# Editing a minibinder against a bacterial YbjN domain-containing protein

The target is a bacterial YbjN domain-containing protein.

Target sequence: MTTAGQDYNRLSHPVDLVEQIACVQDWTFERSSEDELTVSVAGEWCDYHISFNWRDDLESLHMACAFDFKVPRNRIPEIYRLLVLINEQLWLGHFDIWSSEGLLLYRQGLMLNGAEPTAKQCEALLQAAIDTCERYYQAFQFVVWAGKRAEDALASTIFETEGQA

Starting minibinder: SSPYIQVLENKKAHVDLAPEENQKEILEIIDQMIALLESVPNDHIANFSPEQLKEYKRLRKRLQRLFYGDERKEILDIFKNH

The two are predicted to dock like this:
Amino acid sequence: MTTAGQDYNRLSHPVDLVEQIACVQDWTFERSSEDELTVSVAGEWCDYHISFNWRDDLESLHMACAFDFKVPRNRIPEIYRLLVLINEQLWLGHFDIWSSEGLLLYRQGLMLNGAEPTAKQCEALLQAAIDTCERYYQAFQFVVWAGKRAEDALASTIFETEGQA
Amino acid sequence: SSPYIQVLENKKAHVDLAPEENQKEILEIIDQMIALLESVPNDHIANFSPEQLKEYKRLRKRLQRLFYGDERKEILDIFKNH
């Protein structure tokens, strides 16, 4: 920690590390600033759009991973119920909804507080987002398009033979 | 009926929400996915062979890209403005 406030002199910017990963994986990305990157990833079930934002004042990298669909207003209340049930099963990160836009997100962060970021940490964030979104994609679709109650939608996804959550 | 069929039938009924240039292909893909589901017990993906599951995933991914094209751009814009 320096005596010049809370500025850190790092060898790697976390957003640069994410960009390097996107390049290696041949993922489309858009870098809108030094601190902001959006990556687009073609998953097996859905295309995902993953926003990374570095906050220097918080020494933290925030990740938000969106599905490529919107939740219609009349289904949002049942999505709230599903979010609670799914988040109980998660160890890290959580699903959230920006309800004014109907945008469903998996969110997680990496707090550095002076530590150097590693490519492996950034890879772990990306992999967690994709894996978690892929695991629950069907449950969200059942609530949004099949009119299912949250508990029924979640129960129906266990038939994909990935074990029980 | 199975929740997989219900999703597809509701998307079929709301195909007008998708870009007009994609609507014919969307309907064809939905029909193929329903036929695949109807070929196995309980219309459920757990009963697919590995080859059927691979084909179903391919069709669903194509369907998602065709159905949500404009919403994808809007989602990216929401990120940029947040």

All structures and binding outcomes here are computational predictions, and none has been measured.

## 1. K57L

Binder K57, on helix 3, forms a salt bridge with target E44 and rests against target W45. Benchmarked against the parent (the best design so far, here the starting one), the K57L candidate ranks lower for predicted binding.

Leucine finds no stable contact, and the binder shifts. On helix 1, P3 and Y4 leave target F142 for other partners, and Q6 loses target A146. The lysine's charge pair probably helps set the pose, so K57 stays.

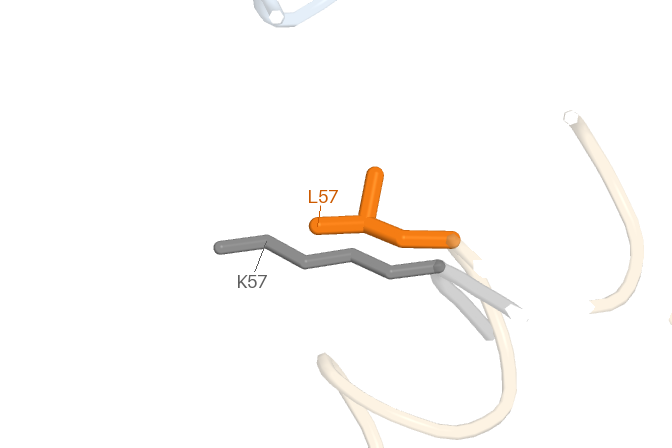
K57L, with the old binder laid onto the new pose, the old side chain gray and the new one orange; target residues, blue in other close-ups, are too distant to appear. The close-ups each come from a single predicted structure, whose polar contacts are dashed; some don't hold up in repeat predictions, and the text doesn't count them.

## 2. L76V

Binder L76, on helix 4, lies against target H49. The modelled complex bearing L76V is likely no tighter or looser than the parent's.

The shorter valine gives up H49 and only grazes target E30 and T38. Since that costs nothing evident, the leucine's contact seems to contribute little. A tie does not replace the parent, so L76 remains.

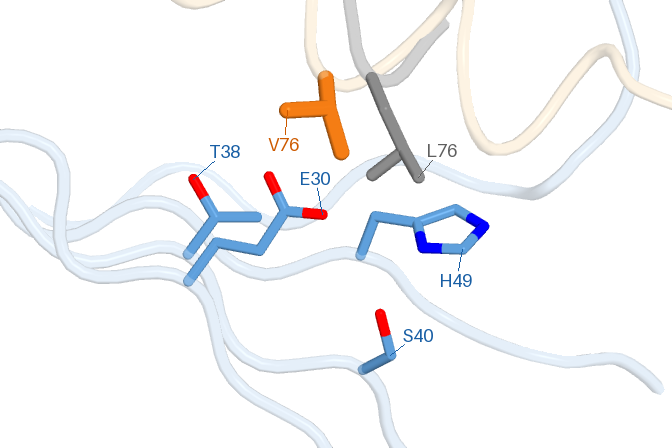
L76V beside target E30, T38, S40 and H49.

## 3. I75H

Binder I75, also on helix 4, nestles among target D68, F69, K70 and L103. The model suggests that I75H leaves affinity lower than before.

Histidine keeps D68 and L103 and hydrogen-bonds to the backbone of target F67, but loses F69 and K70. Binder Q64 and Y68 also lose hydrogen bonds to target Y137 and W145, respectively. A flat, polar ring probably fills this site less well than a branched hydrocarbon, despite the new bond. The edit is dropped.

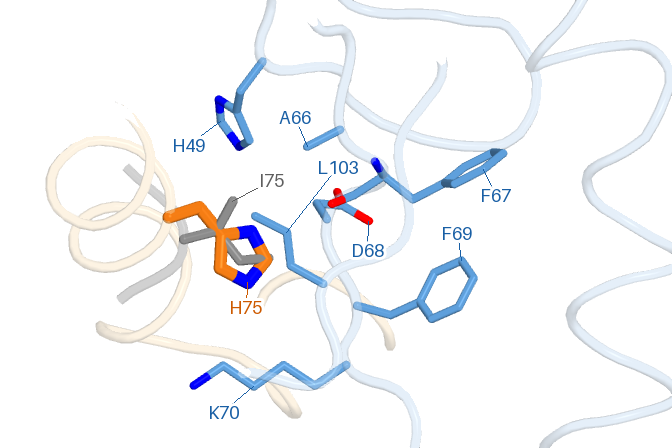
I75H among target H49, A66, F67, D68, F69, K70 and L103.

## 4. N10I

On helix 1, binder N10 touches target W145 and hydrogen-bonds to its backbone. From what the model says, N10I likely has little effect on binding.

Isoleucine cannot make that bond, but it contacts target F142, W145 and A146. The pose shifts: binder H14 now bonds to the W145 backbone, while binder P3 and Y4 lose F142. Gains and losses may simply cancel, and the parent is unchanged.

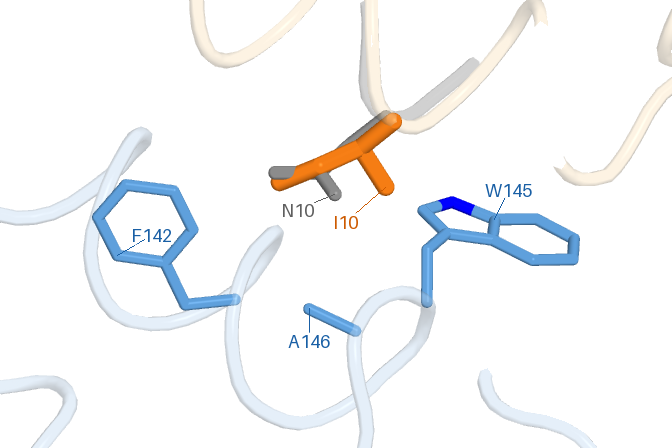
N10I near target F142, W145 and A146, with the old binder laid onto the new pose.

## 5. V7A

Binder V7, on helix 1, sits against a hydrophobic patch made of target F142, W145 and A146. V7A, when placed in the parent, shifts predicted binding unfavorably.

Alanine still touches W145 and A146 but no longer reaches F142. Valine's two extra methyl groups probably matter because they cover more of this nonpolar surface. V7 is retained.

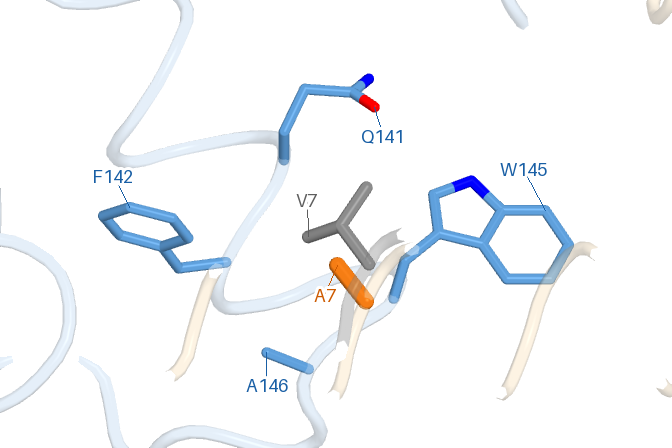
V7A facing target Q141, F142, W145 and A146.

## 6. Y68N

Binder Y68, on helix 3, leans on target D68 and F69 and hydrogen-bonds to target W145. Y68N is predicted to leave the binder's hold on the target about as it was.

Asparagine replaces those contacts with a hydrogen bond to the backbone of target D68. Loops often expose backbone groups to small polar side chains, and this bond may offset the missing ring. The edit is not carried forward.

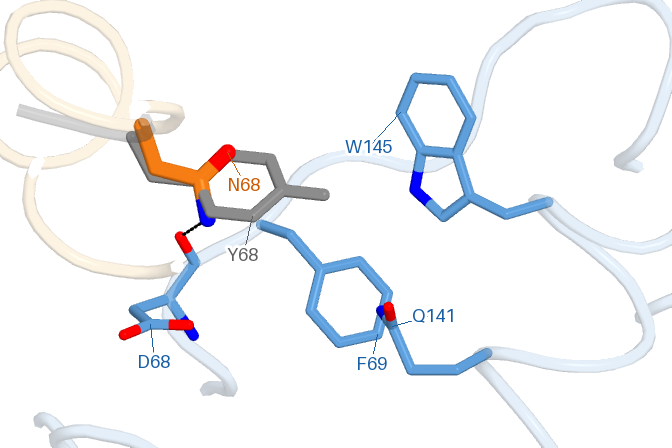
Y68N with target D68, F69, Q141 and W145.

## 7. N10W

This candidate puts tryptophan on helix 1, where binder N10 meets target W145 and bonds to its backbone. Against the parent, N10W ranks far lower for predicted binding.

The model cannot place this binder reliably, so there are no new contacts to interpret. Isoleucine also removes the hydrogen bond yet is tolerated, which makes tryptophan's bulk the more plausible cause. N10 stays.

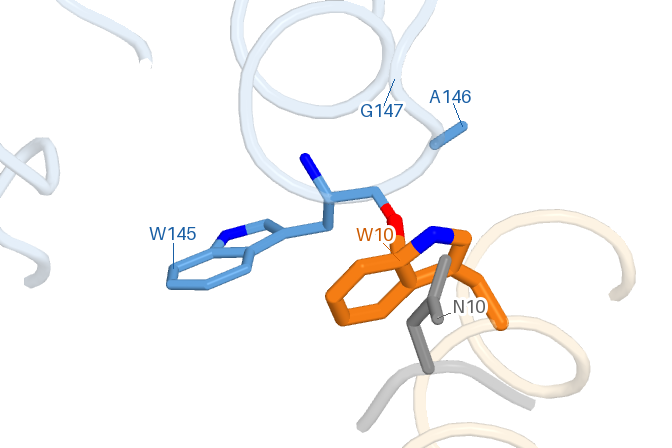
N10W alongside target W145, A146 and G147.

## 8. L76R

Here a long, positively charged side chain replaces binder L76, the helix 4 neighbor of target H49. The predicted complex with L76R is likely about as tight as the parent's.

Arginine maintains the H49 contact, perhaps through the hydrocarbon part of its side chain. With both valine and arginine tolerated, this position appears fairly indifferent to size and charge. The parent keeps its leucine.

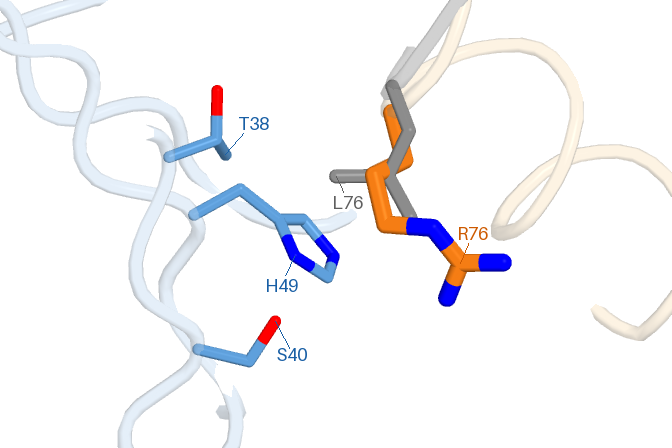
L76R next to target T38, S40 and H49.

## 9. E74D

Binder E74, on helix 4, makes a salt bridge with target K70. The model suggests that E74D leaves affinity far lower than before.

No dependable pose emerges, so contacts cannot explain the size of the drop. Aspartate has the same charge but is one methylene shorter, and it may fail to reach K70. It also favors helices less than glutamate does. Either effect could contribute, and E74 is kept.

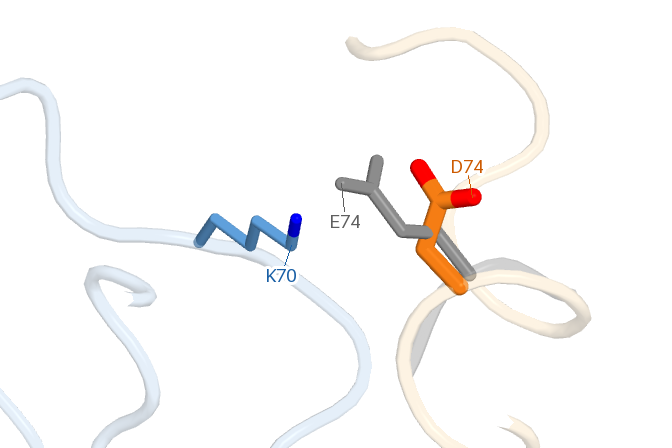
E74D and target K70.

## 10. K57I

Isoleucine now replaces binder K57, which pairs with target E44 and touches target W45 from helix 3. According to the model, K57I likely diminishes binding.

Unlike leucine, isoleucine stays in contact with both residues, but it cannot form a salt bridge. Two hydrophobic replacements have now fared worse, suggesting that the positive charge is what counts beside E44. The lysine remains.

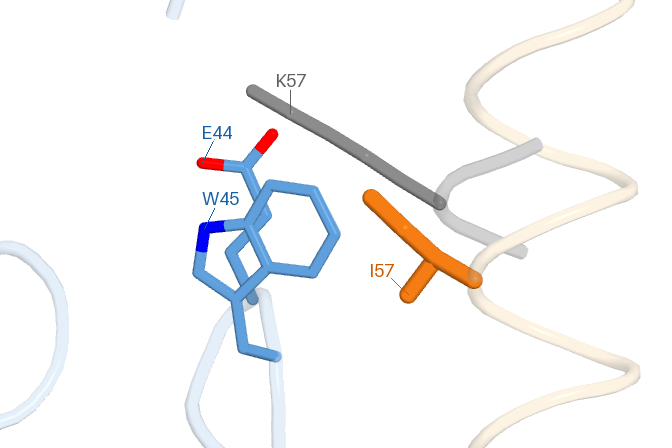
K57I against target E44 and W45.

## 11. Y4I

Binder Y4, near the start of helix 1, rests on target F142. Placed in the parent, Y4I moves computed binding in the unfavorable direction.

Isoleucine still touches F142, while elsewhere binder R60 loses target Y137 and gains a bond to the backbone of target E44. These contacts do not clearly explain the result, although an aromatic ring may suit the phenylalanine better. Y4 stays.

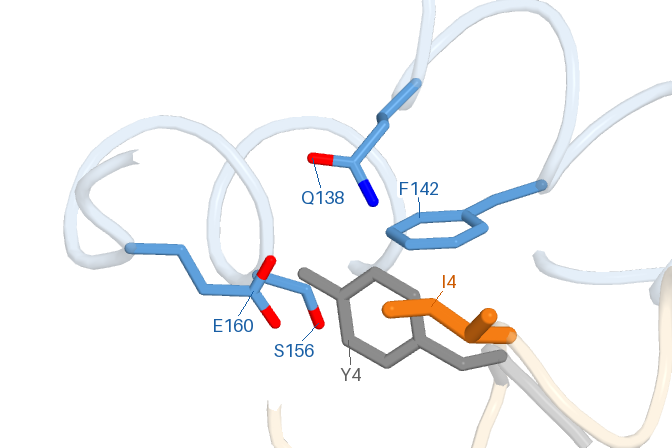
Y4I near target Q138, F142, S156 and E160.

## 12. P3A

Binder P3, next door on helix 1, also contacts target F142. P3A is expected to leave the binder's grip much as it is in the parent.

Alanine preserves the F142 contact. A small nonpolar side chain seems sufficient here, with no special need for proline's rigid ring. Without a gain, the edit is set aside.

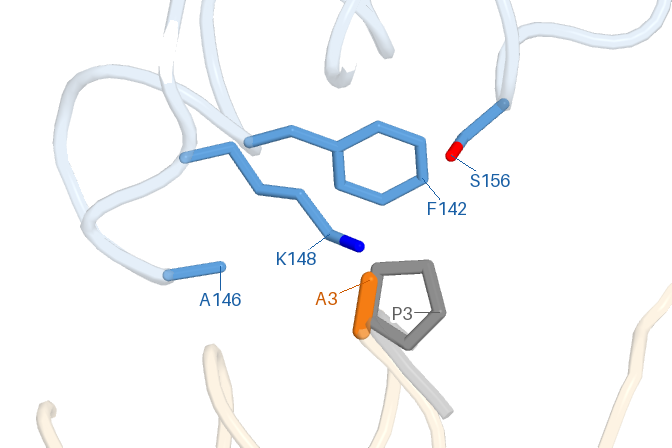
P3A with target F142, A146, K148 and S156.

## 13. E71V

Binder E71, on helix 4, lies against target K70. Compared with the parent, the E71V candidate ranks about equally for predicted binding.

Valine only brushes target D68 and F69. Although E71 is acidic and close to a lysine, it is binder E74 that forms the salt bridge, which may explain why this charge is dispensable. The parent stands.

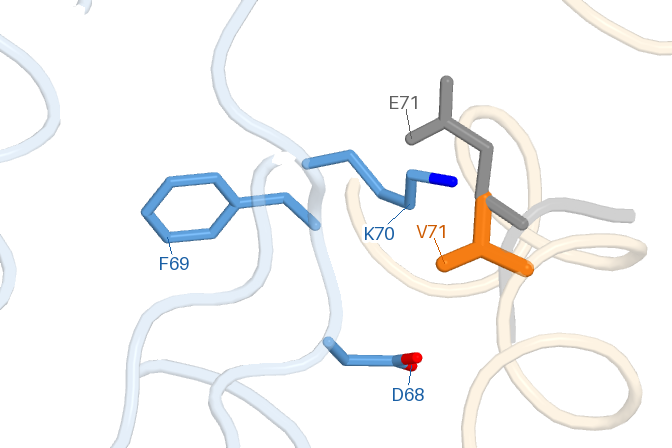
E71V beside target D68, F69 and K70.

## 14. Q64E

Binder Q64, on helix 3, hydrogen-bonds to target D68 and Y137. The modelled complex bearing Q64E is likely tighter than the parent's.

Glutamate gives up D68, keeps the bond to Y137 and also settles against that tyrosine. Elsewhere, binder F79 loses contact with target W98. The contacts alone do not account for the gain, but a charged carboxylate may accept a stronger hydrogen bond from the tyrosine hydroxyl than a neutral amide does. Q64E is carried forward, making this candidate the new parent.

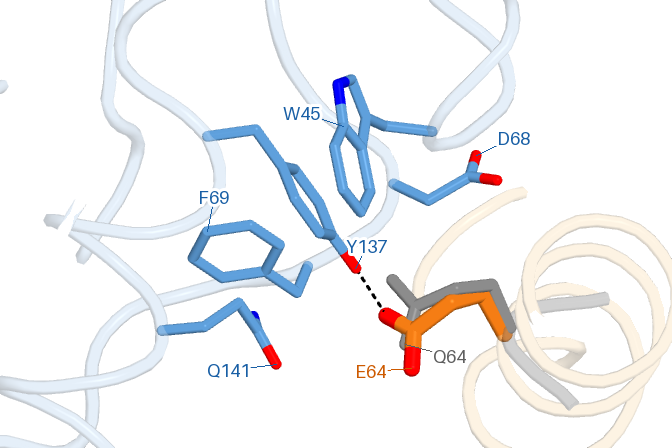
Q64E among target W45, D68, F69, Y137 and Q141.

## 15. E64Y

The newly installed binder E64 touches target Y137 and hydrogen-bonds to it. The model suggests that E64Y leaves affinity far below that of the new parent.

Tyrosine abandons Y137 for target C46, D47 and D68, bonding to D68 and to the backbone of D47. These additional partners apparently do not compensate. Glutamine and glutamate both keep the Y137 bond, so losing it, or forcing a bulky ring into this space, is the likely problem. E64 stays.

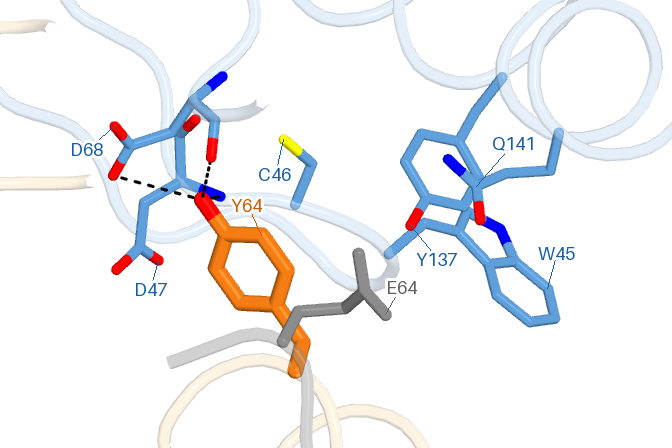
E64Y with target W45, C46, D47, D68, Y137 and Q141.

## 16. R60Y

In the current parent, binder R60 on helix 3 rests on target W45 and hydrogen-bonds to the backbone of target E44. From what the model says, R60Y likely enhances binding.

Tyrosine keeps W45 and extends across target Y137, Q138 and Q141, hydrogen-bonding to Q141. Binder I45 and Y56 also gain contact with target W45, and binder A46 with target I158. The ring probably suits the two aromatic neighbors, while its hydroxyl can serve the glutamine. R60Y is kept alongside Q64E.

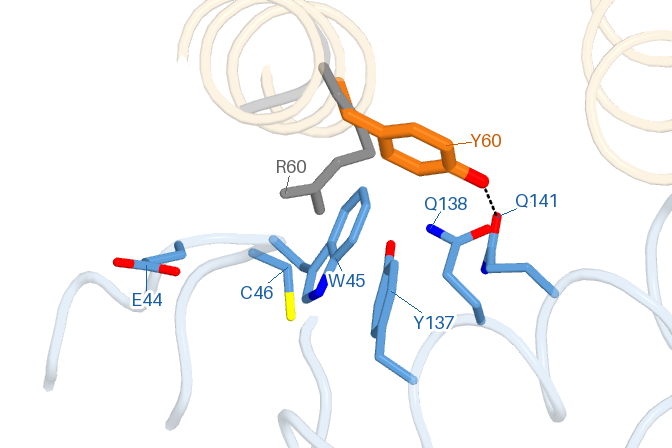
R60Y amid target E44, W45, C46, Y137, Q138 and Q141.

## The final design

The best design overall is R60Y/Q64E. It ranks far above the starting minibinder for predicted binding, and its interface is modelled with confidence.

Final sequence: SSPYIQVLENKKAHVDLAPEENQKEILEIIDQMIALLESVPNDHIANFSPEQLKEYKRLYKRLERLFYGDERKEILDIFKNH

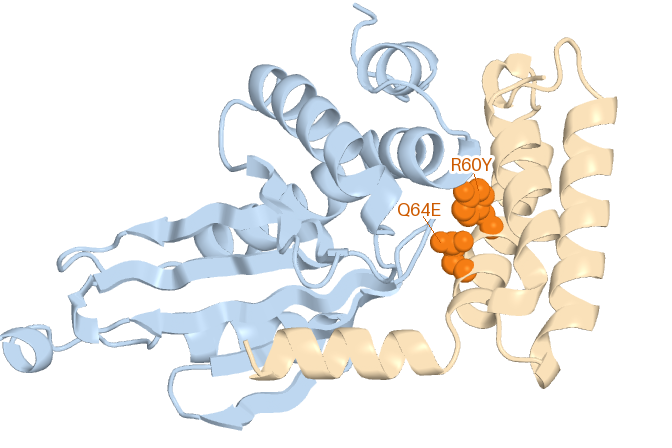
The whole final complex, with the target pale blue, the binder pale orange and the R60Y/Q64E side chains as orange spheres.

## What this target wants from a binder

On helix 3, the predictions favor tyrosine at position 60, spanning target W45, Y137 and Q141, and glutamate at 64, bonded to target Y137. They also favor a positive charge at 57, where lysine pairs with target E44 and, in the final model, E160.

On helix 1, they favor covering the target's F142, W145 and A146 patch, with valine preferred to alanine at binder position 7 and tyrosine to isoleucine at 4. On helix 4, they favor glutamate at 74 for target K70 and a branched hydrophobic residue at 75 for target F69 and L103. Binder F79 makes broad contact with the target's strands, but its importance is untested.

Binder positions 3, 68, 71 and 76 tolerate the replacements tried, as does position 10 with isoleucine. The predictions argue most strongly against tryptophan at 10, tyrosine at 64 and aspartate at 74, and also against histidine at 75 and aliphatic residues at 57. Neither preserving a charge nor adding contacts guarantees that predicted binding holds up; the side chain also has to fit its particular partner.